Target, a bacterial protein of the group "Mannosyltransferase OCH1 and related enzymes" (possibly a single domain): MIPKIIHYCWFGRSPLSELTKQCIASWEKYCPEYKIIRWDENNVDLNSCSFVRQAYKEKKWAFVSDYVRLKVVNEYGGIYLDTDVELIKPLDDLLIYPAYIGL

Starting design, a 72-residue minibinder: EEELRLFFNILKDILVQLSPSKRRRNRRRVRREIARRLKNIKNEEYKEVIKEIAKEFFPEFAEFFEEVLEKN

Predicted starting complex, target first:
Amino acid sequence: MIPKIIHYCWFGRSPLSELTKQCIASWEKYCPEYKIIRWDENNVDLNSCSFVRQAYKEKKWAFVSDYVRLKVVNEYGGIYLDTDVELIKPLDDLLIYPAYIGL
Amino acid sequence: EEELRLFFNILKDILVQLSPSKRRRNRRRVRREIARRLKNIKNEEYKEVIKEIAKEFFPEFAEFFEEVLEKN
């Protein structure tokens, strides 16, 4: 049904925070069969949309992430997790319910 | 800035919960949610951004987005 892909965004070219590393580790622990994809300046075309280009220029990382998460979920499917979300159980229990992903 | 975040929340909810075929079957409900969440968006620059993004992600509702935003 839903592809087993977890997407996250990290814009601004800064190192991952310790909290973010901890959250990603929980995703790997509880969802070992999921592919985890990081979206950042190295694999996103920030010039594809004037809104995103301007948001990045103004260092509005949240707007950049908002746009990119819509694009990648629409194109590839899967789920998006915010980098401050720590899992305590597998996501497979949640895939049969609507409206459950970290909003 | 807050107005655009509301729009992104609408799209996130719809994309997460409803496939394209389910969106067609629930067309009235989807239109109602769009109207409810966009009613306070008055900034003309944001309206243009929303129309552009709606055409990209929800072509089946793009005209309705325009109708709602034009009335604001």

The site was largely helical, with target residues Phe51, Phe63, Tyr67 and Leu70 offering nonpolar surface beside the charged Asp66, Arg69 and Lys71. The binder met it mainly through helices 1 and 3. All structures and outcomes described here were computed, not measured. Each trial mutated the best design so far, called the current lead, and was compared with it.

## Trial 1: K12W

Binder Lys12, in helix 1, sat near the like charge of target Arg69. With K12W, the binder was predicted to bind the target more readily, and it became the current lead. Trp12 lay against target Arg69, Leu70, Val73 and Tyr80, while binder Asn9 gained a hydrogen bond to Arg69. The mutation probably both relieved repulsion and buried nonpolar surface.

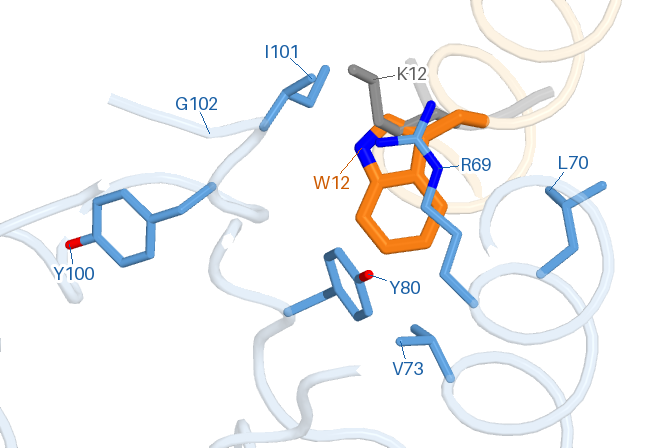
K12W near target Arg69, Leu70, Val73 and Tyr80, with the old side chain in gray, the new one in orange and target residues in blue. These views use one predicted model apiece and draw its polar contacts as dashes; the discussion ignores those that don't recur across predictions.

## Trial 2: W12D and I53M

W12D removed the ring covering target Arg69, Leu70, Val73 and Tyr80, and I53M replaced a helix 3 residue touching target Phe51. The modelling suggested that the pair severely hindered recognition, and both were discarded. No reliable binding arrangement emerged. Placing a short acid on a largely nonpolar patch was a plausible cause, although the effect of I53M could not be separated.

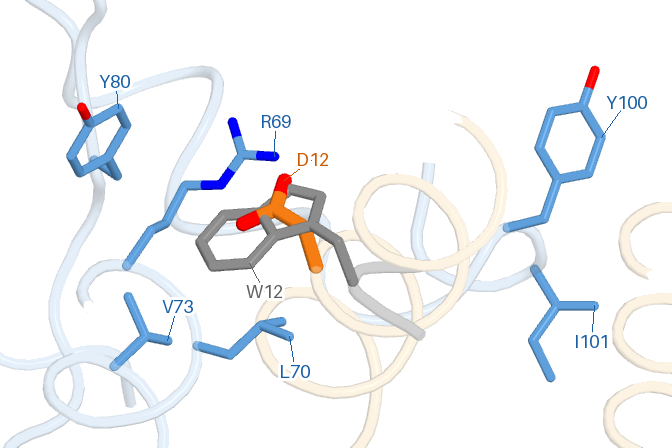
W12D with target Arg69, Leu70, Val73 and Tyr80.

## Trial 3: V49I

Binder Val49, in helix 3, rested against target Phe51. V49I was classed as roughly neutral for predicted affinity and was not kept. Ile49 met the same ring, so its extra carbon apparently added little.

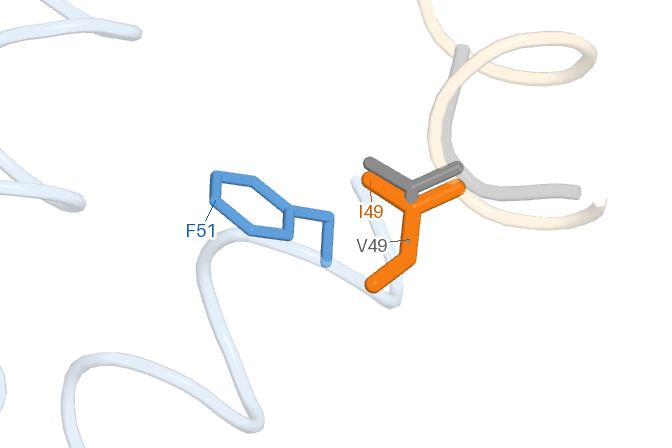
V49I beside target Phe51.

## Trial 4: D13W

Binder Asp13, in helix 1, had no stable contact with the target. For the D13W variant, computed binding strength stayed about level, and Asp13 was retained. The tryptophan found no lasting partner either, which suggested that a large ring offered little without a surface to cover.

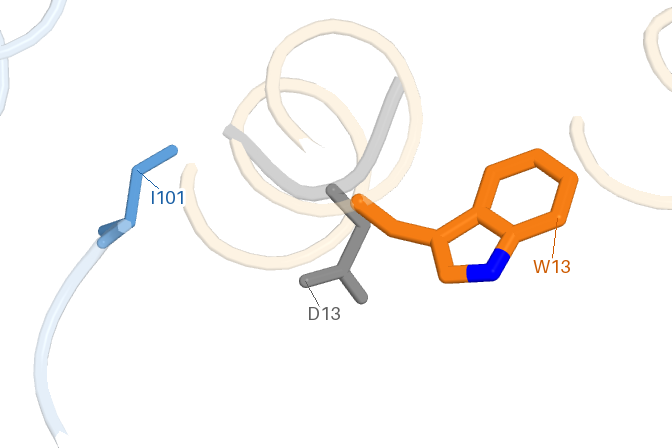
D13W with target Ile101.

## Trial 5: N9Y and E56P

In helix 1, binder Asn9 hydrogen-bonded to target Arg69. In helix 3, Glu56 touched and hydrogen-bonded to target Tyr67 and formed a salt bridge with Lys71. The binder with N9Y and E56P was predicted to fall far short of the current lead and was dropped. It could not be placed on the target with confidence. Lost polar contacts or distortion of the helix by proline may have been responsible, but neither mutation was isolated.

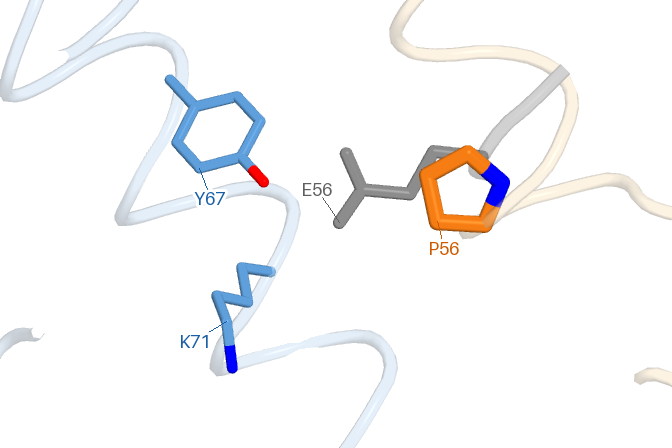
E56P with target Tyr67 and Lys71.

## Trial 6: Q17T and Y46H

Neither binder Gln17, in helix 1, nor Tyr46, in helix 3, touched the target consistently. With Q17T and Y46H, predicted binding improved, and both were carried forward. The new residues also lacked steady contacts, but binder Phe8 now reached target Phe63. A subtle change in how the helices sat was a possible reason, with neither mutation creditable alone.

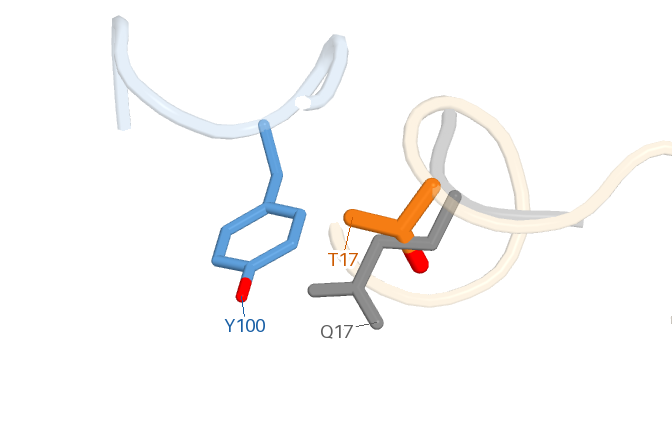
Q17T with target Tyr100.

## Trial 7: W12E

Binder Trp12 still covered target Arg69, Leu70, Val73 and Tyr80. Carrying W12E, the binder was expected to bind less readily, so tryptophan stayed. Glu12 formed a salt bridge with Arg69 but left the rest of the patch. Binder Phe8, Asn9 and Leu15 also lost their respective interactions with target Phe63, Arg69 and Val73. A complementary charge apparently could not replace broad packing.

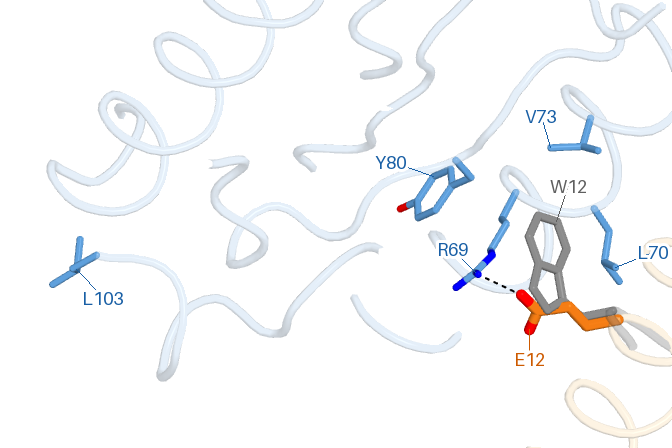
W12E with target Arg69, Leu70, Val73 and Tyr80.

## Trial 8: E56A

E56A removed the helix 3 carboxylate that engaged target Tyr67 and Lys71. The model indicated that this hindered recognition, and the mutation was rejected. Ala56 made no persistent contact. Because alanine suits a helix well, the loss probably reflected the missing hydrogen bond, salt bridge and packing.

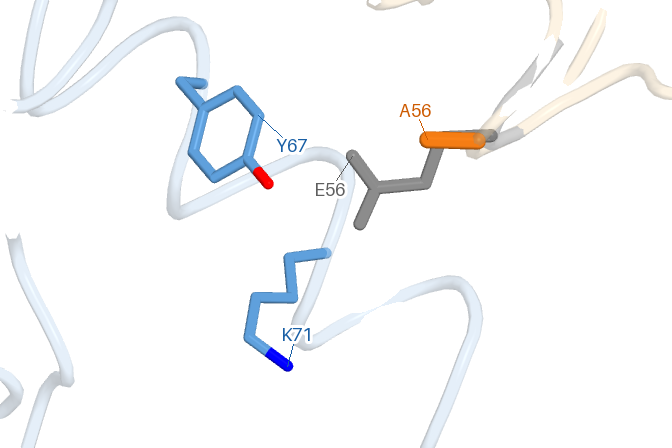
E56A with target Tyr67 and Lys71.

## Trial 9: F57Y

Binder Phe57, in helix 3, nestled among target Tyr67, Leu70, Lys71 and Asn74. F57Y was predicted to be strongly affinity-reducing and was set aside. The complex was too uncertain for contacts to be assigned. The added hydroxyl may have lacked room or been costly to bury.

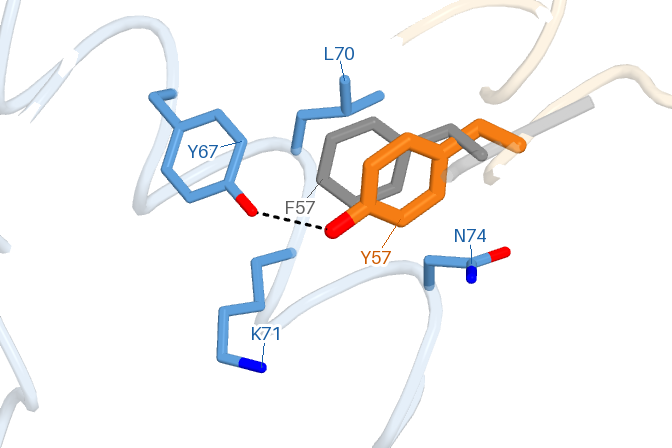
F57Y with target Tyr67, Leu70, Lys71 and Asn74.

## Trial 10: D13E and K22E

Binder Asp13, in helix 1, and Lys22, in helix 2, had no regular partners on the target. For the variant with D13E and K22E, predicted binding strength grew, and it became the current lead. Neither glutamate engaged the target steadily, so contacts did not explain the gain. Glutamate favors helices more than aspartate does, and K22E may have eased repulsion within the arginine-rich helix 2, but their contributions were not separated.

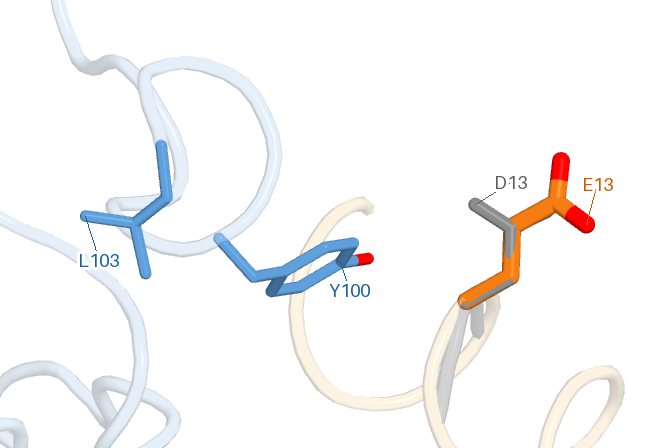
D13E with target Tyr100 and Leu103.

## Trial 11: V49I

V49I was tried on the updated lead, where binder Val49 still touched target Phe51. The variant roughly matched the current lead in predicted binding, and valine remained. Ile49 again kept the Phe51 contact, suggesting that either branched side chain sufficed.

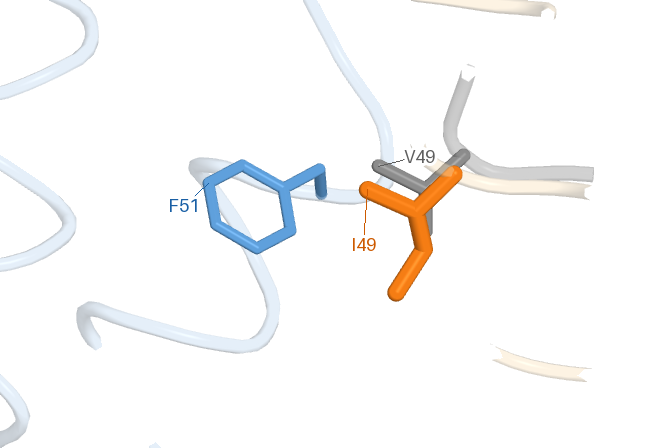
V49I next to target Phe51.

## Trial 12: F57W

F57W enlarged the binder ring lying against target Tyr67, Leu70, Lys71 and Asn74. Modelled binding suffered greatly, and Phe57 was retained. Trp57 gained a hydrogen bond to Tyr67 but no longer touched Leu70. Binder Leu4 and Phe8 came away from target Phe63, and binder Glu56 lost its salt bridge to Lys71. As with tyrosine, the larger ring probably fitted poorly, here disturbing distant contacts too.

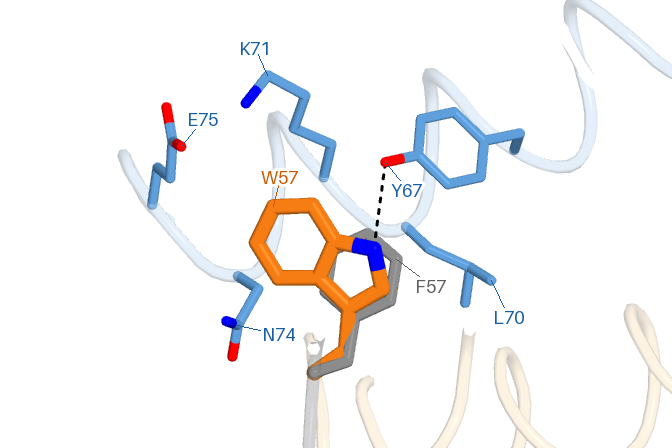
F57W with target Tyr67, Leu70, Lys71 and Asn74.

## Trial 13: L11Q and F57E

Binder Leu11, in helix 1, and Phe57 both touched target Leu70, and Phe57 also met target Tyr67, Lys71 and Asn74. With L11Q and F57E, the binder was predicted to bind far less readily, and neither mutation was kept. No dependable pose was found. Together, the polar replacements probably stripped the hydrophobic cover from Leu70.

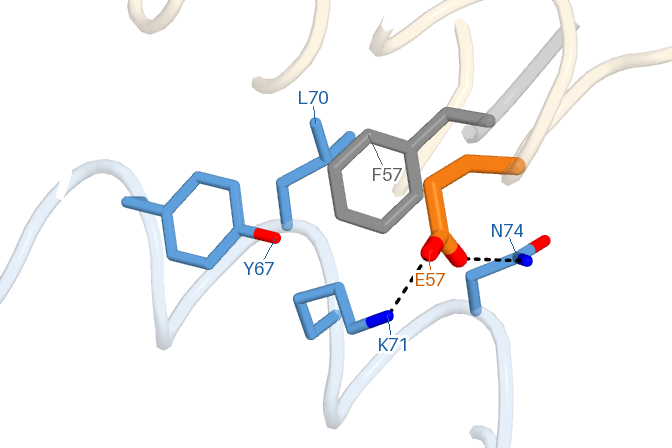
F57E with target Tyr67, Leu70, Lys71 and Asn74.

## Trial 14: I53L

In the current lead, Ile53 of helix 3 leaned on target Tyr67. The modelling suggested that I53L impaired recognition, so isoleucine stayed. Leu53 still touched Tyr67, leaving the decline unexplained by contacts, although its different branching may have fitted less well.

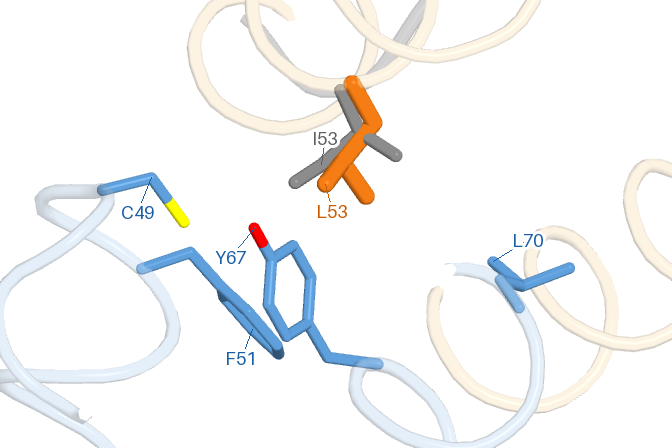
I53L with target Phe51, Tyr67 and Leu70.

## Trial 15: E1Q

Glu1, in the binder's N-terminal loop, lay against target Phe63 and formed a salt bridge with Lys60. E1Q was computed to be about affinity-neutral and was not adopted. Gln1 only grazed Phe63, the salt bridge disappeared, and binder Phe8 also left Phe63. These contacts seemed to matter little here, perhaps because chain ends tend to be mobile and solvated.

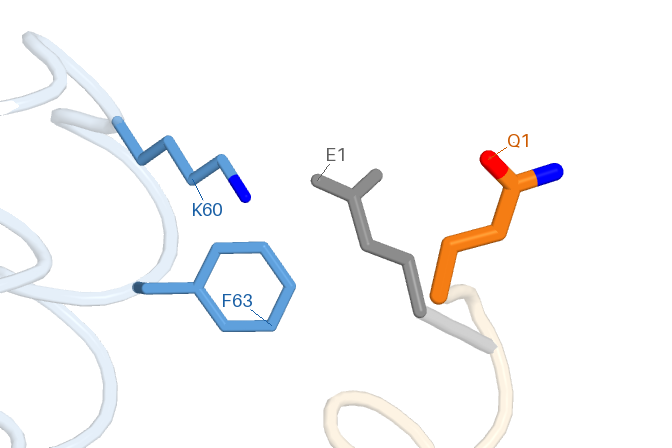
E1Q with target Lys60 and Phe63.

## Trial 16: E52L

Binder Glu52, in helix 3, hydrogen-bonded to the backbone and side chain of target Ser50. For the E52L variant, predicted binding strength held roughly steady, and the current lead was unchanged. Leu52 only brushed target Cys49, Ser50 and Phe51. The lost hydrogen bonds may have offered little advantage over bonds to water.

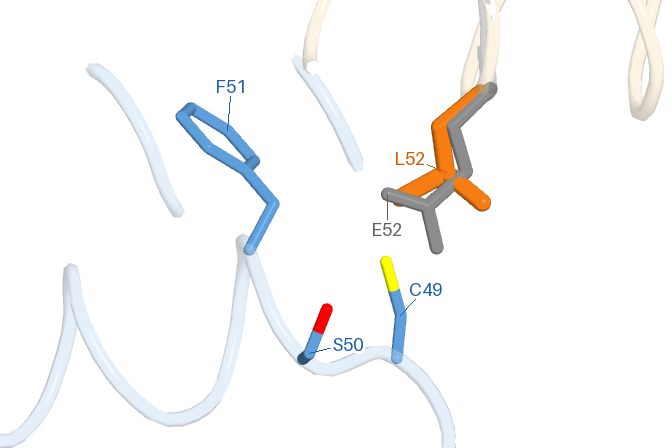
E52L with target Cys49, Ser50 and Phe51, the old binder superimposed on the new pose.

## Trial 17: I10L

Binder Ile10, in helix 1, made no sustained contact with the target. The binder with I10L was predicted to outbind the current lead by a wide margin and replaced it. Leu10 had no steady target partner either. Elsewhere, binder Leu4 gained contact with target Phe51, while binder Glu52 lost a hydrogen bond to target Ser50 and binder Ile53 left target Tyr67. These shifts did not readily explain so large a gain. Leucine's greater helical preference may have stabilized helix 1.

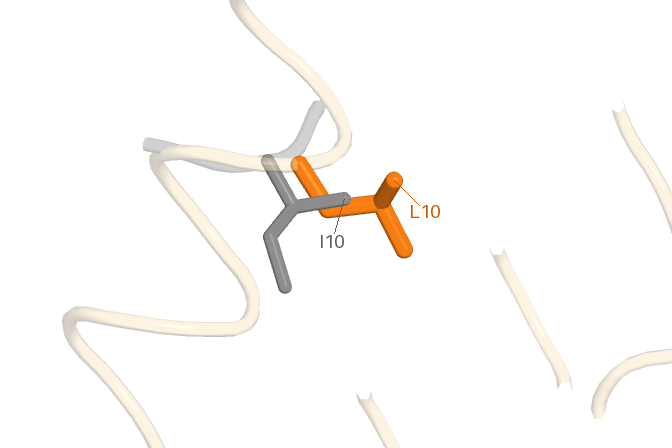
I10L with the old binder superimposed on the new pose and no target residue near enough to draw.

## Trial 18: R5Q

Binder Arg5, in helix 1, lay against target Phe63 and formed a salt bridge with Asp66. With R5Q, predicted binding was essentially unaffected, and arginine was retained. Gln5 made only glancing contact with Phe63, and binder Asn9 lost its hydrogen bond to target Arg69. These polar interactions apparently gave little net benefit.

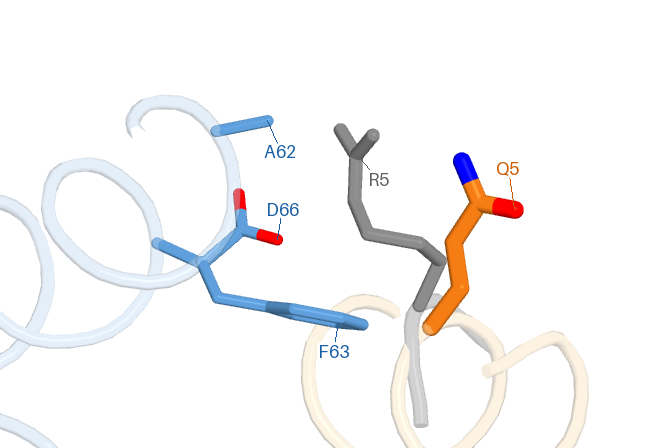
R5Q with target Ala62, Phe63 and Asp66.

## The final design

The best design overall came from trial 17: EEELRLFFNLLWEILVTLSPSERRRNRRRVRREIARRLKNIKNEEHKEVIKEIAKEFFPEFAEFFEEVLEKN

It carried I10L, K12W, D13E, Q17T, K22E and Y46H, and was predicted to bind far better than the starting design, with a confidently modelled interface. Binder Phe8 spanned target Phe51, Phe63, Asp66, Tyr67 and Leu70. Along a target loop, binder Ile14 and Glu33 touched Ile101, and binder Thr17 touched Ala99.

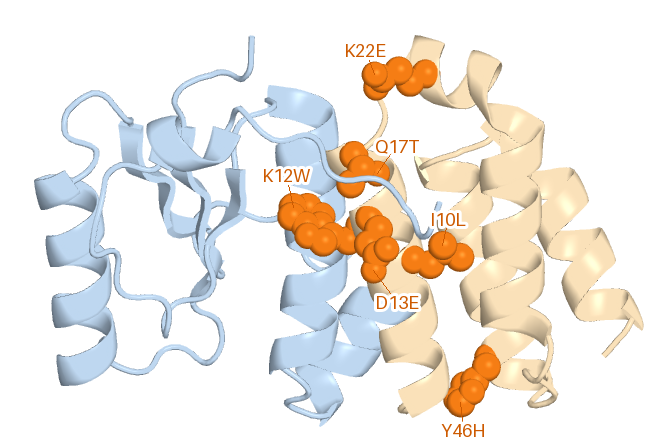
The final complex, with the target in pale blue, the binder in pale orange and the side chains that differ from the start as orange spheres.

## What the target wants from a binder

The predictions favored a hydrophobic face centered on target Leu70, built from binder Phe8, Leu11, Trp12, Leu15 and Phe57. Of these, only positions 12 and 57 were tested individually. Position 12 did best with tryptophan reaching across to target Val73 and Tyr80, and position 57 with phenylalanine. Beside them, glutamate at binder position 56 suited target Tyr67 and Lys71. Near target Phe51, binder position 53 favored isoleucine over leucine, while position 49 accepted valine or isoleucine.

The predictions argued against a charge at binder position 12, a larger or more polar ring at 57, and removal of the carboxylate at 56. Polar contacts from positions 1, 5 and 52 could each be given up at little cost. Several gains, including the large one from I10L, arose at positions with no steady target contact at the time, so the predictions also favored tuning the helices that hold the binding face in place.